# Variants of a minibinder against a bacterial peptidyl-prolyl cis-trans isomerase

The binder covered a patch of β-strands on a bacterial peptidyl-prolyl cis-trans isomerase, together with a short helical segment and the surrounding loops. All structures and binding outcomes were computed, not measured.

Target sequence: MITLFTRLLVSTGLLFLGASLATAADNPKVELKTDHGTVIIELYPKQAPITVQNFLEYVDSNFYDGTIFHRVVPGFVVQGGGMTFDFTEKPTRDPINNESDNGLRNEYKTVAMARHSNPNSATSQFYINLKGNPGLNATEKRPGYTVFGKVIDGMEVIEKIAQEPRGMFKAHPEAPNYAVRILSAKRYDPSSSATSSSTSPLVNSRIKDALVKPQ

Starting binder, 92 residues: GMFTEEEFEDLIDEAIDIVNSNPGESPEDSLNLALFMYADEVGDIPKSEEDRRQKRRHPFLIELRILQALRRLGRLTPESRRRLEELEREAQ

Binder helix 2 lay across target strand residues R71, F76, V77, Q79 and Y127, while helix 1 met target G135 and R142. Each mutant was made from, and compared with, the best design so far, called the template.

Mutant 1. F36→I, in binder helix 2, was predicted to weaken binding greatly. The phenylalanine had nestled among target R71, F76, V77, Y127, L136 and Y145, whereas isoleucine reached only V73 and F76. The shorter, branched side chain probably could not fill this largely hydrophobic pocket. Binder D44 gained a salt bridge to target R71, but binder E25 lost its bridge to target K131.

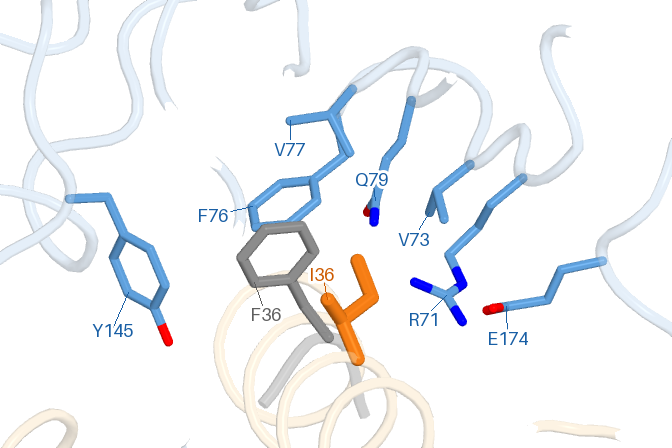
F36→I near target R71, V73, F76 and Y145, with the old side chain gray, the new one orange and target residues blue. In every panel, a dashed line is a polar contact in that particular model; the text follows the consensus of the predictions, so the two can differ.

Mutant 2. The I18→G variant, modelled with the target, appeared to be a much weaker binder. Isoleucine had rested against target G135 and R142, and glycine made no lasting contact. Binder E25 also disengaged from target K131 and P134. Besides removing a nonpolar contact, the flexible glycine may have loosened helix 1.

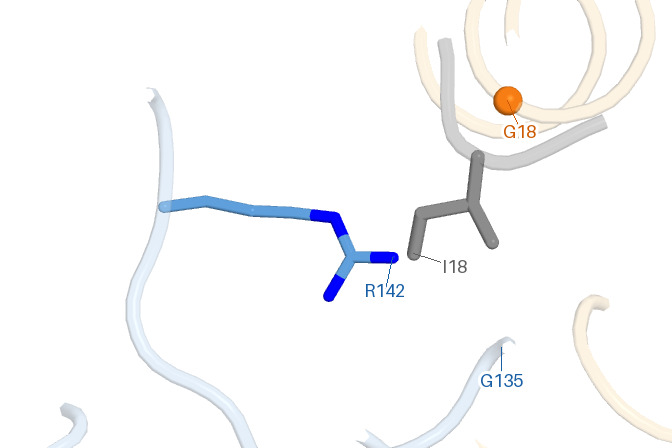
I18→G beside target G135 and R142.

Mutant 3. Swapping in F36→R left the binder with far lower predicted affinity. The arginine could not be placed reliably, so its contacts were unknown. A charged group would plausibly be costly to bury where the ring had met target F76, V77 and L136.

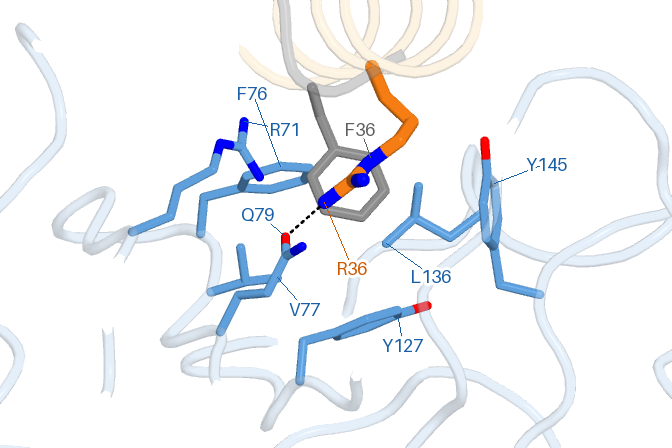
F36→R with target F76, V77, Y127, L136 and Y145.

Mutant 4. Here N22→H, in the binder loop after helix 1, lowered predicted binding. Asparagine had only grazed target P134 and G135, and histidine pressed against both. The bridge from binder E25 to target K131 disappeared, and binder D40 traded its hydrogen bond with target Q79 for one with Y145. The ring may have nudged the binder out of position.

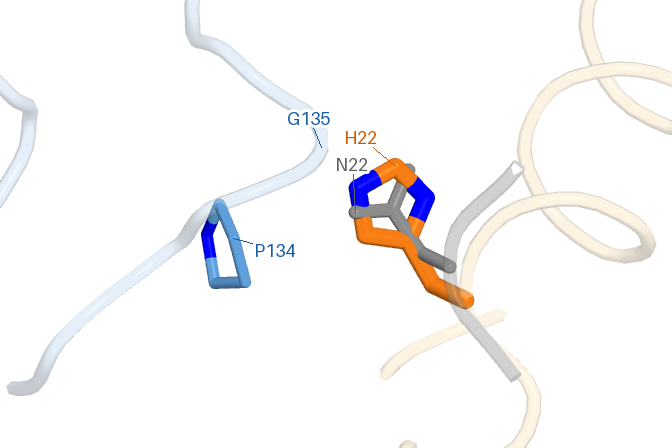
N22→H beside target P134 and G135.

Mutant 5. Variant N22→F behaved in the model as a poorer binder. Phenylalanine lay against target P134, G135 and T139, yet binder E25 again lost target K131. Both rings tried here added contact and fared worse, suggesting that bulk disturbed the neighbouring loop.

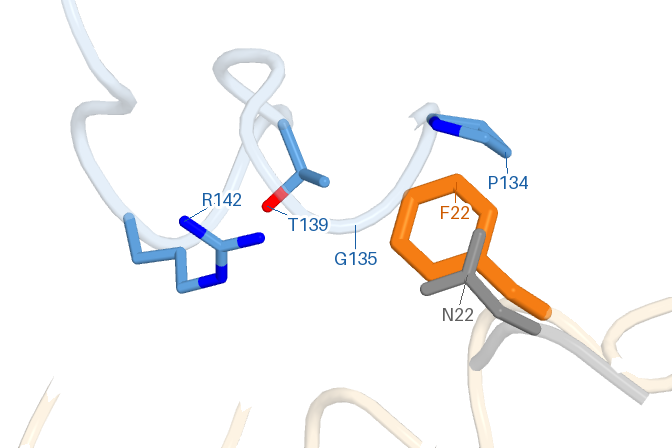
N22→F with target P134, G135 and T139.

Mutant 6. L33→F, in binder helix 2, was computed to weaken binding sharply. Phenylalanine kept leucine's contacts with target G135 and L136 and added Y145. Elsewhere, binder I45 reached target F87, while binder E25 left target K131 and P134. The larger side chain probably shifted a helix that already fitted closely.

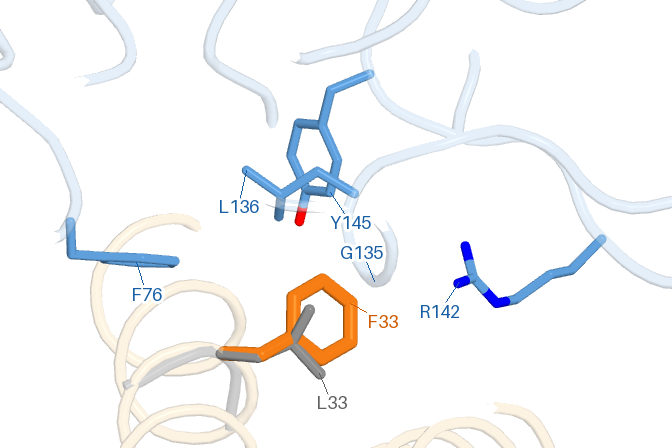
L33→F near target G135, L136 and Y145.

Mutant 7. Modelled in the complex, the S21→D variant seemed a stronger binder. Serine, in binder helix 1, had no stable partner, whereas aspartate formed salt bridges with target K141 and R142. Its negative charge evidently suited this basic loop. The mutant became the template.

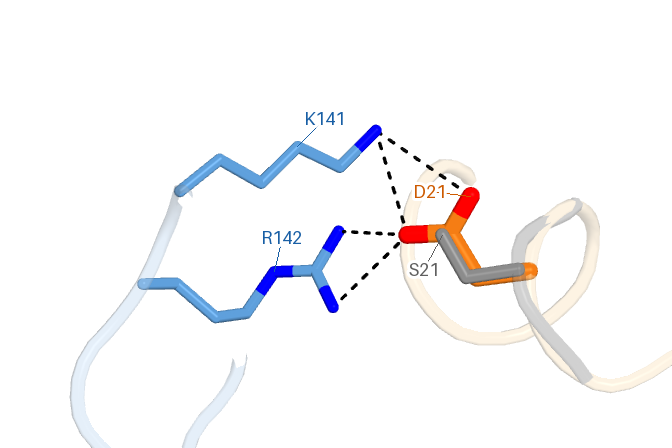
S21→D with target K141 and R142.

Mutant 8. Introducing E14→D left predicted binding about the same. In the template, this helix 1 glutamate only brushed target R142, and the shorter aspartate had no consistent contact. There was apparently little to lose, and E14 was retained.

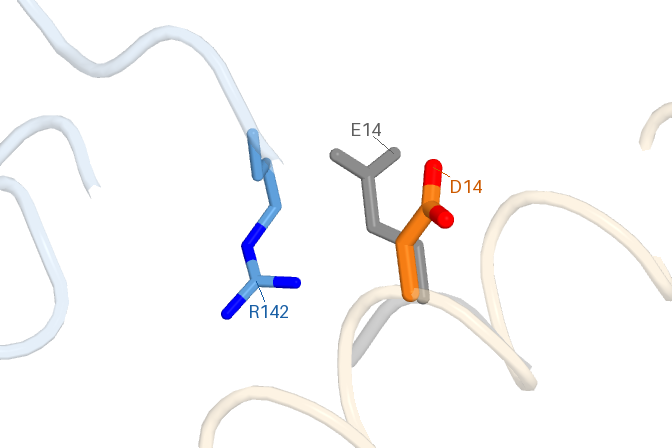
E14→D near target R142.

Mutant 9. Here D40→N, in binder helix 2, raised predicted binding. Asparagine kept the hydrogen bond to target Q79 and the backbone bond to H116, gave up contact with R115, and added a hydrogen bond to R71. Binder D44 also met target H172, although binder F36 lost touch with target R71. A neutral side chain may have been easier to shield from water than a carboxylate. The change was carried forward.

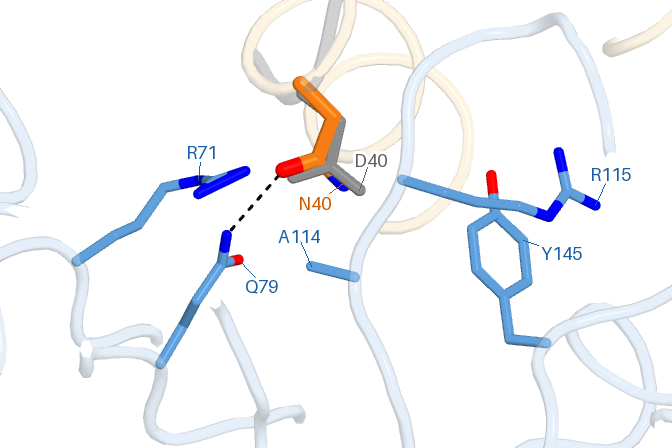
D40→N among target R71, Q79 and R115.

Mutant 10. Variant N32→S behaved in the prediction much like the template. Both side chains lay against target F76 from helix 2, so that contact did not seem to need the amide. Contacts were gained and lost elsewhere, and the template kept N32.

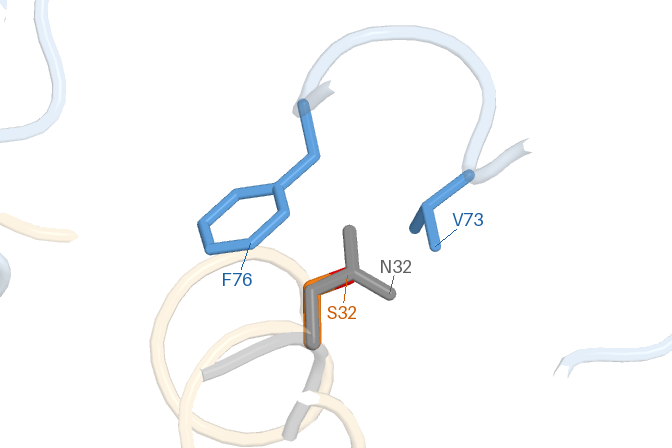
N32→S beside target V73 and F76.

Mutant 11. The binder loop change E25→W was predicted to weaken binding. Tryptophan still touched target P134 and added G135, but could not replace the salt bridge to K131. Binder L33 also lost target G135 and L136, and binder N40 lost its bond to target R71. Both the missing charge and the added bulk may have contributed.

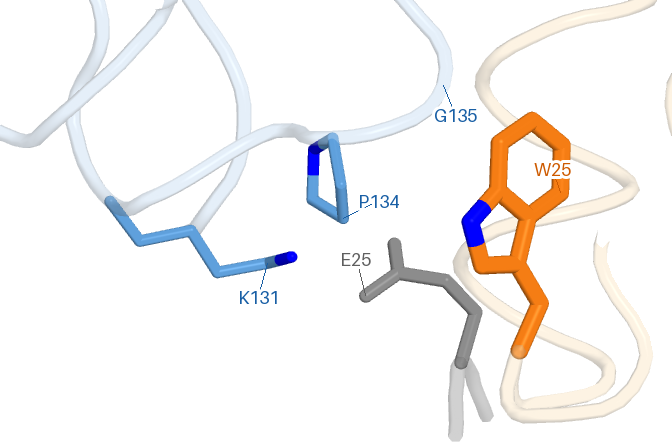
E25→W with target K131, P134 and G135.

Mutant 12. The modelled N40→L variant appeared to bind about as well as the template. Leucine kept the backbone bond to target H116 and leaned on Y145, but lacked the hydrogen bonds to R71 and Q79. This suggested that the gain in mutant 9 owed more to removing the charge than to a particular bond, although new nonpolar contact may have compensated. N40 stayed.

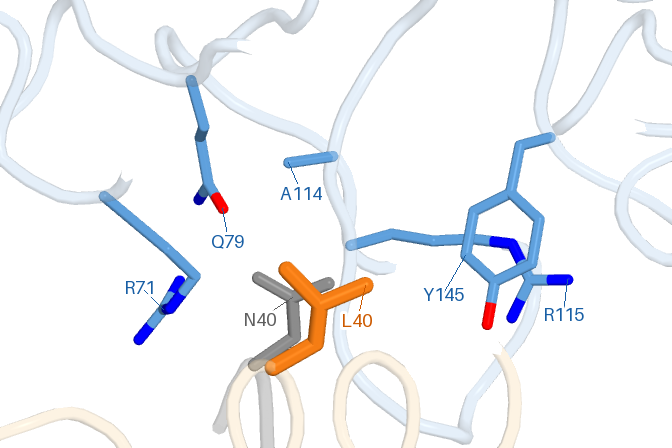
N40→L among target R71, Q79 and Y145.

Mutant 13. Swapping in E41→W, in helix 2, gave a roughly equal predicted binder. Glutamate's hydrogen bonds to target S117 gave way to ring contacts with H116 and S117. The exchange seemed even, and the change was not adopted.

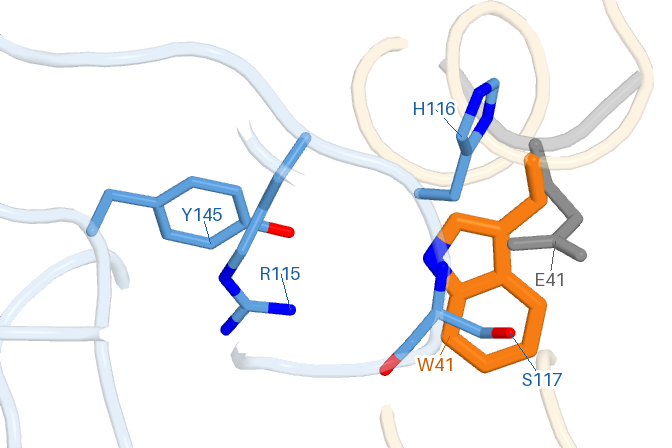
E41→W beside target H116 and S117.

Mutant 14. Here F3→I and P59→R together raised predicted binding. Binder position 3, in a loop, had no persistent target contact before or after. In helix 3, proline had none either, but arginine lay against target P173 and formed a salt bridge with E174. That new contact was a plausible explanation, but neither change was tested alone. Both entered the template.

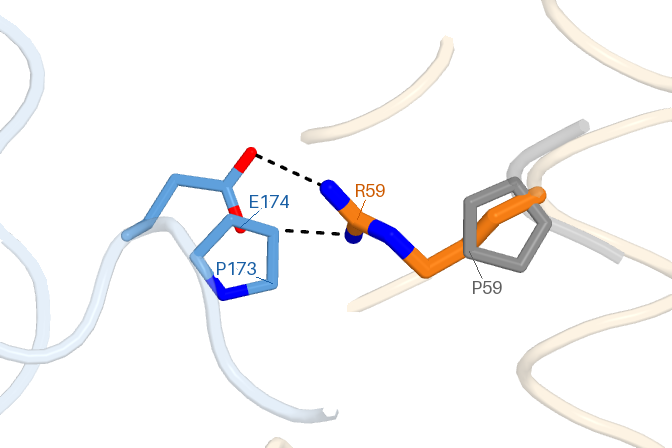
P59→R with target P173 and E174.

Mutant 15. The variant combining F36→G and D44→R behaved as a compromised binder in the model. Glycine vacated the hydrophobic pocket and only skimmed target R71. At binder loop position 44, arginine gave up the salt bridge to target R71 and the backbone bond to H172 for a backbone bond to E89. The loss agreed with the earlier F36 mutants but could not be apportioned between the changes. Neither was kept.

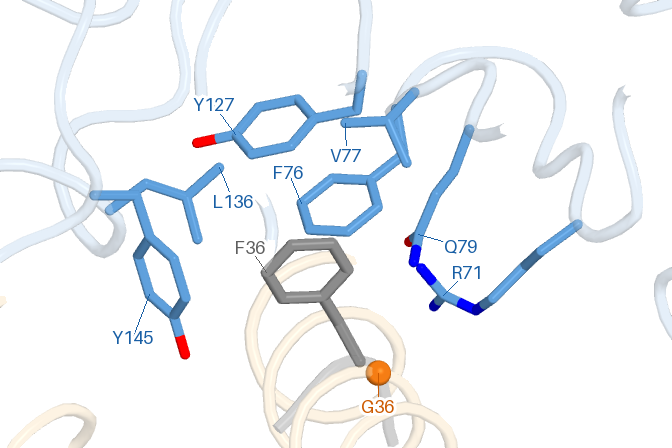
F36→G with target R71, F76, Y127, L136 and Y145.

Mutant 16. M37→R, in binder helix 2, was predicted to leave binding essentially unchanged. Both side chains made only glancing contact with target Y145, which probably explained why the added charge was tolerated. M37 was retained.

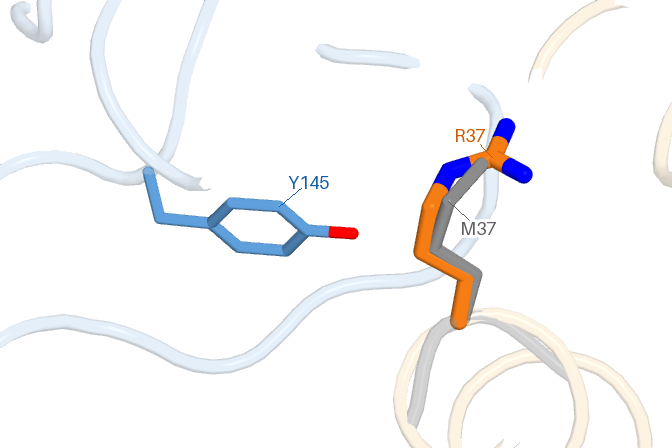
M37→R near target Y145.

The best design overall was mutant 14, which carried F3→I, S21→D, D40→N and P59→R. Its interface was modelled with confidence, and its predicted binding was far better than that of the starting design.

Final sequence: GMITEEEFEDLIDEAIDIVNDNPGESPEDSLNLALFMYANEVGDIPKSEEDRRQKRRHRFLIELRILQALRRLGRLTPESRRRLEELEREAQ

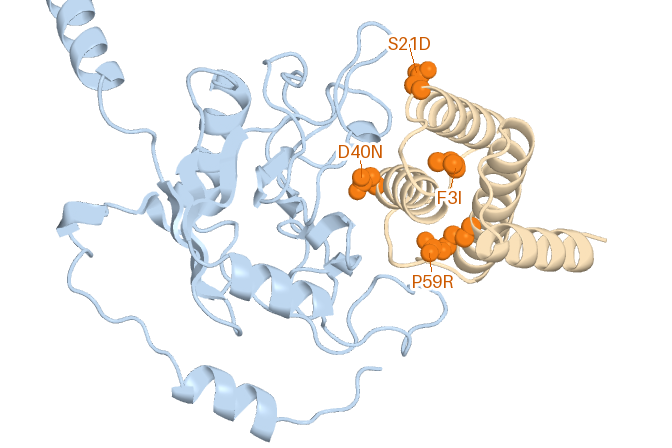
The whole final complex, with the target pale blue, the binder pale orange and the side chains that differ from the start as orange spheres.

Against this target, the predictions favored a closely fitted nonpolar core: an aromatic ring at binder position 36, in the pocket lined by target F76, V77, Y127, L136 and Y145, with binder L33 and I18 beside target G135. Around it they favored complementary charges, with binder D21 facing target K141 and R142, and binder E25 facing target K131. Binder D44 and R59 paired similarly with target R71 and E174, although neither was tested alone. Binder position 40 did best with a neutral side chain, polar or not, while positions 14, 32, 37 and 41 tolerated the changes tried. The predictions disfavored a smaller or charged residue at binder position 36, glycine at 18, and bulky rings at 22, 25 or 33, even where those rings touched more of the target.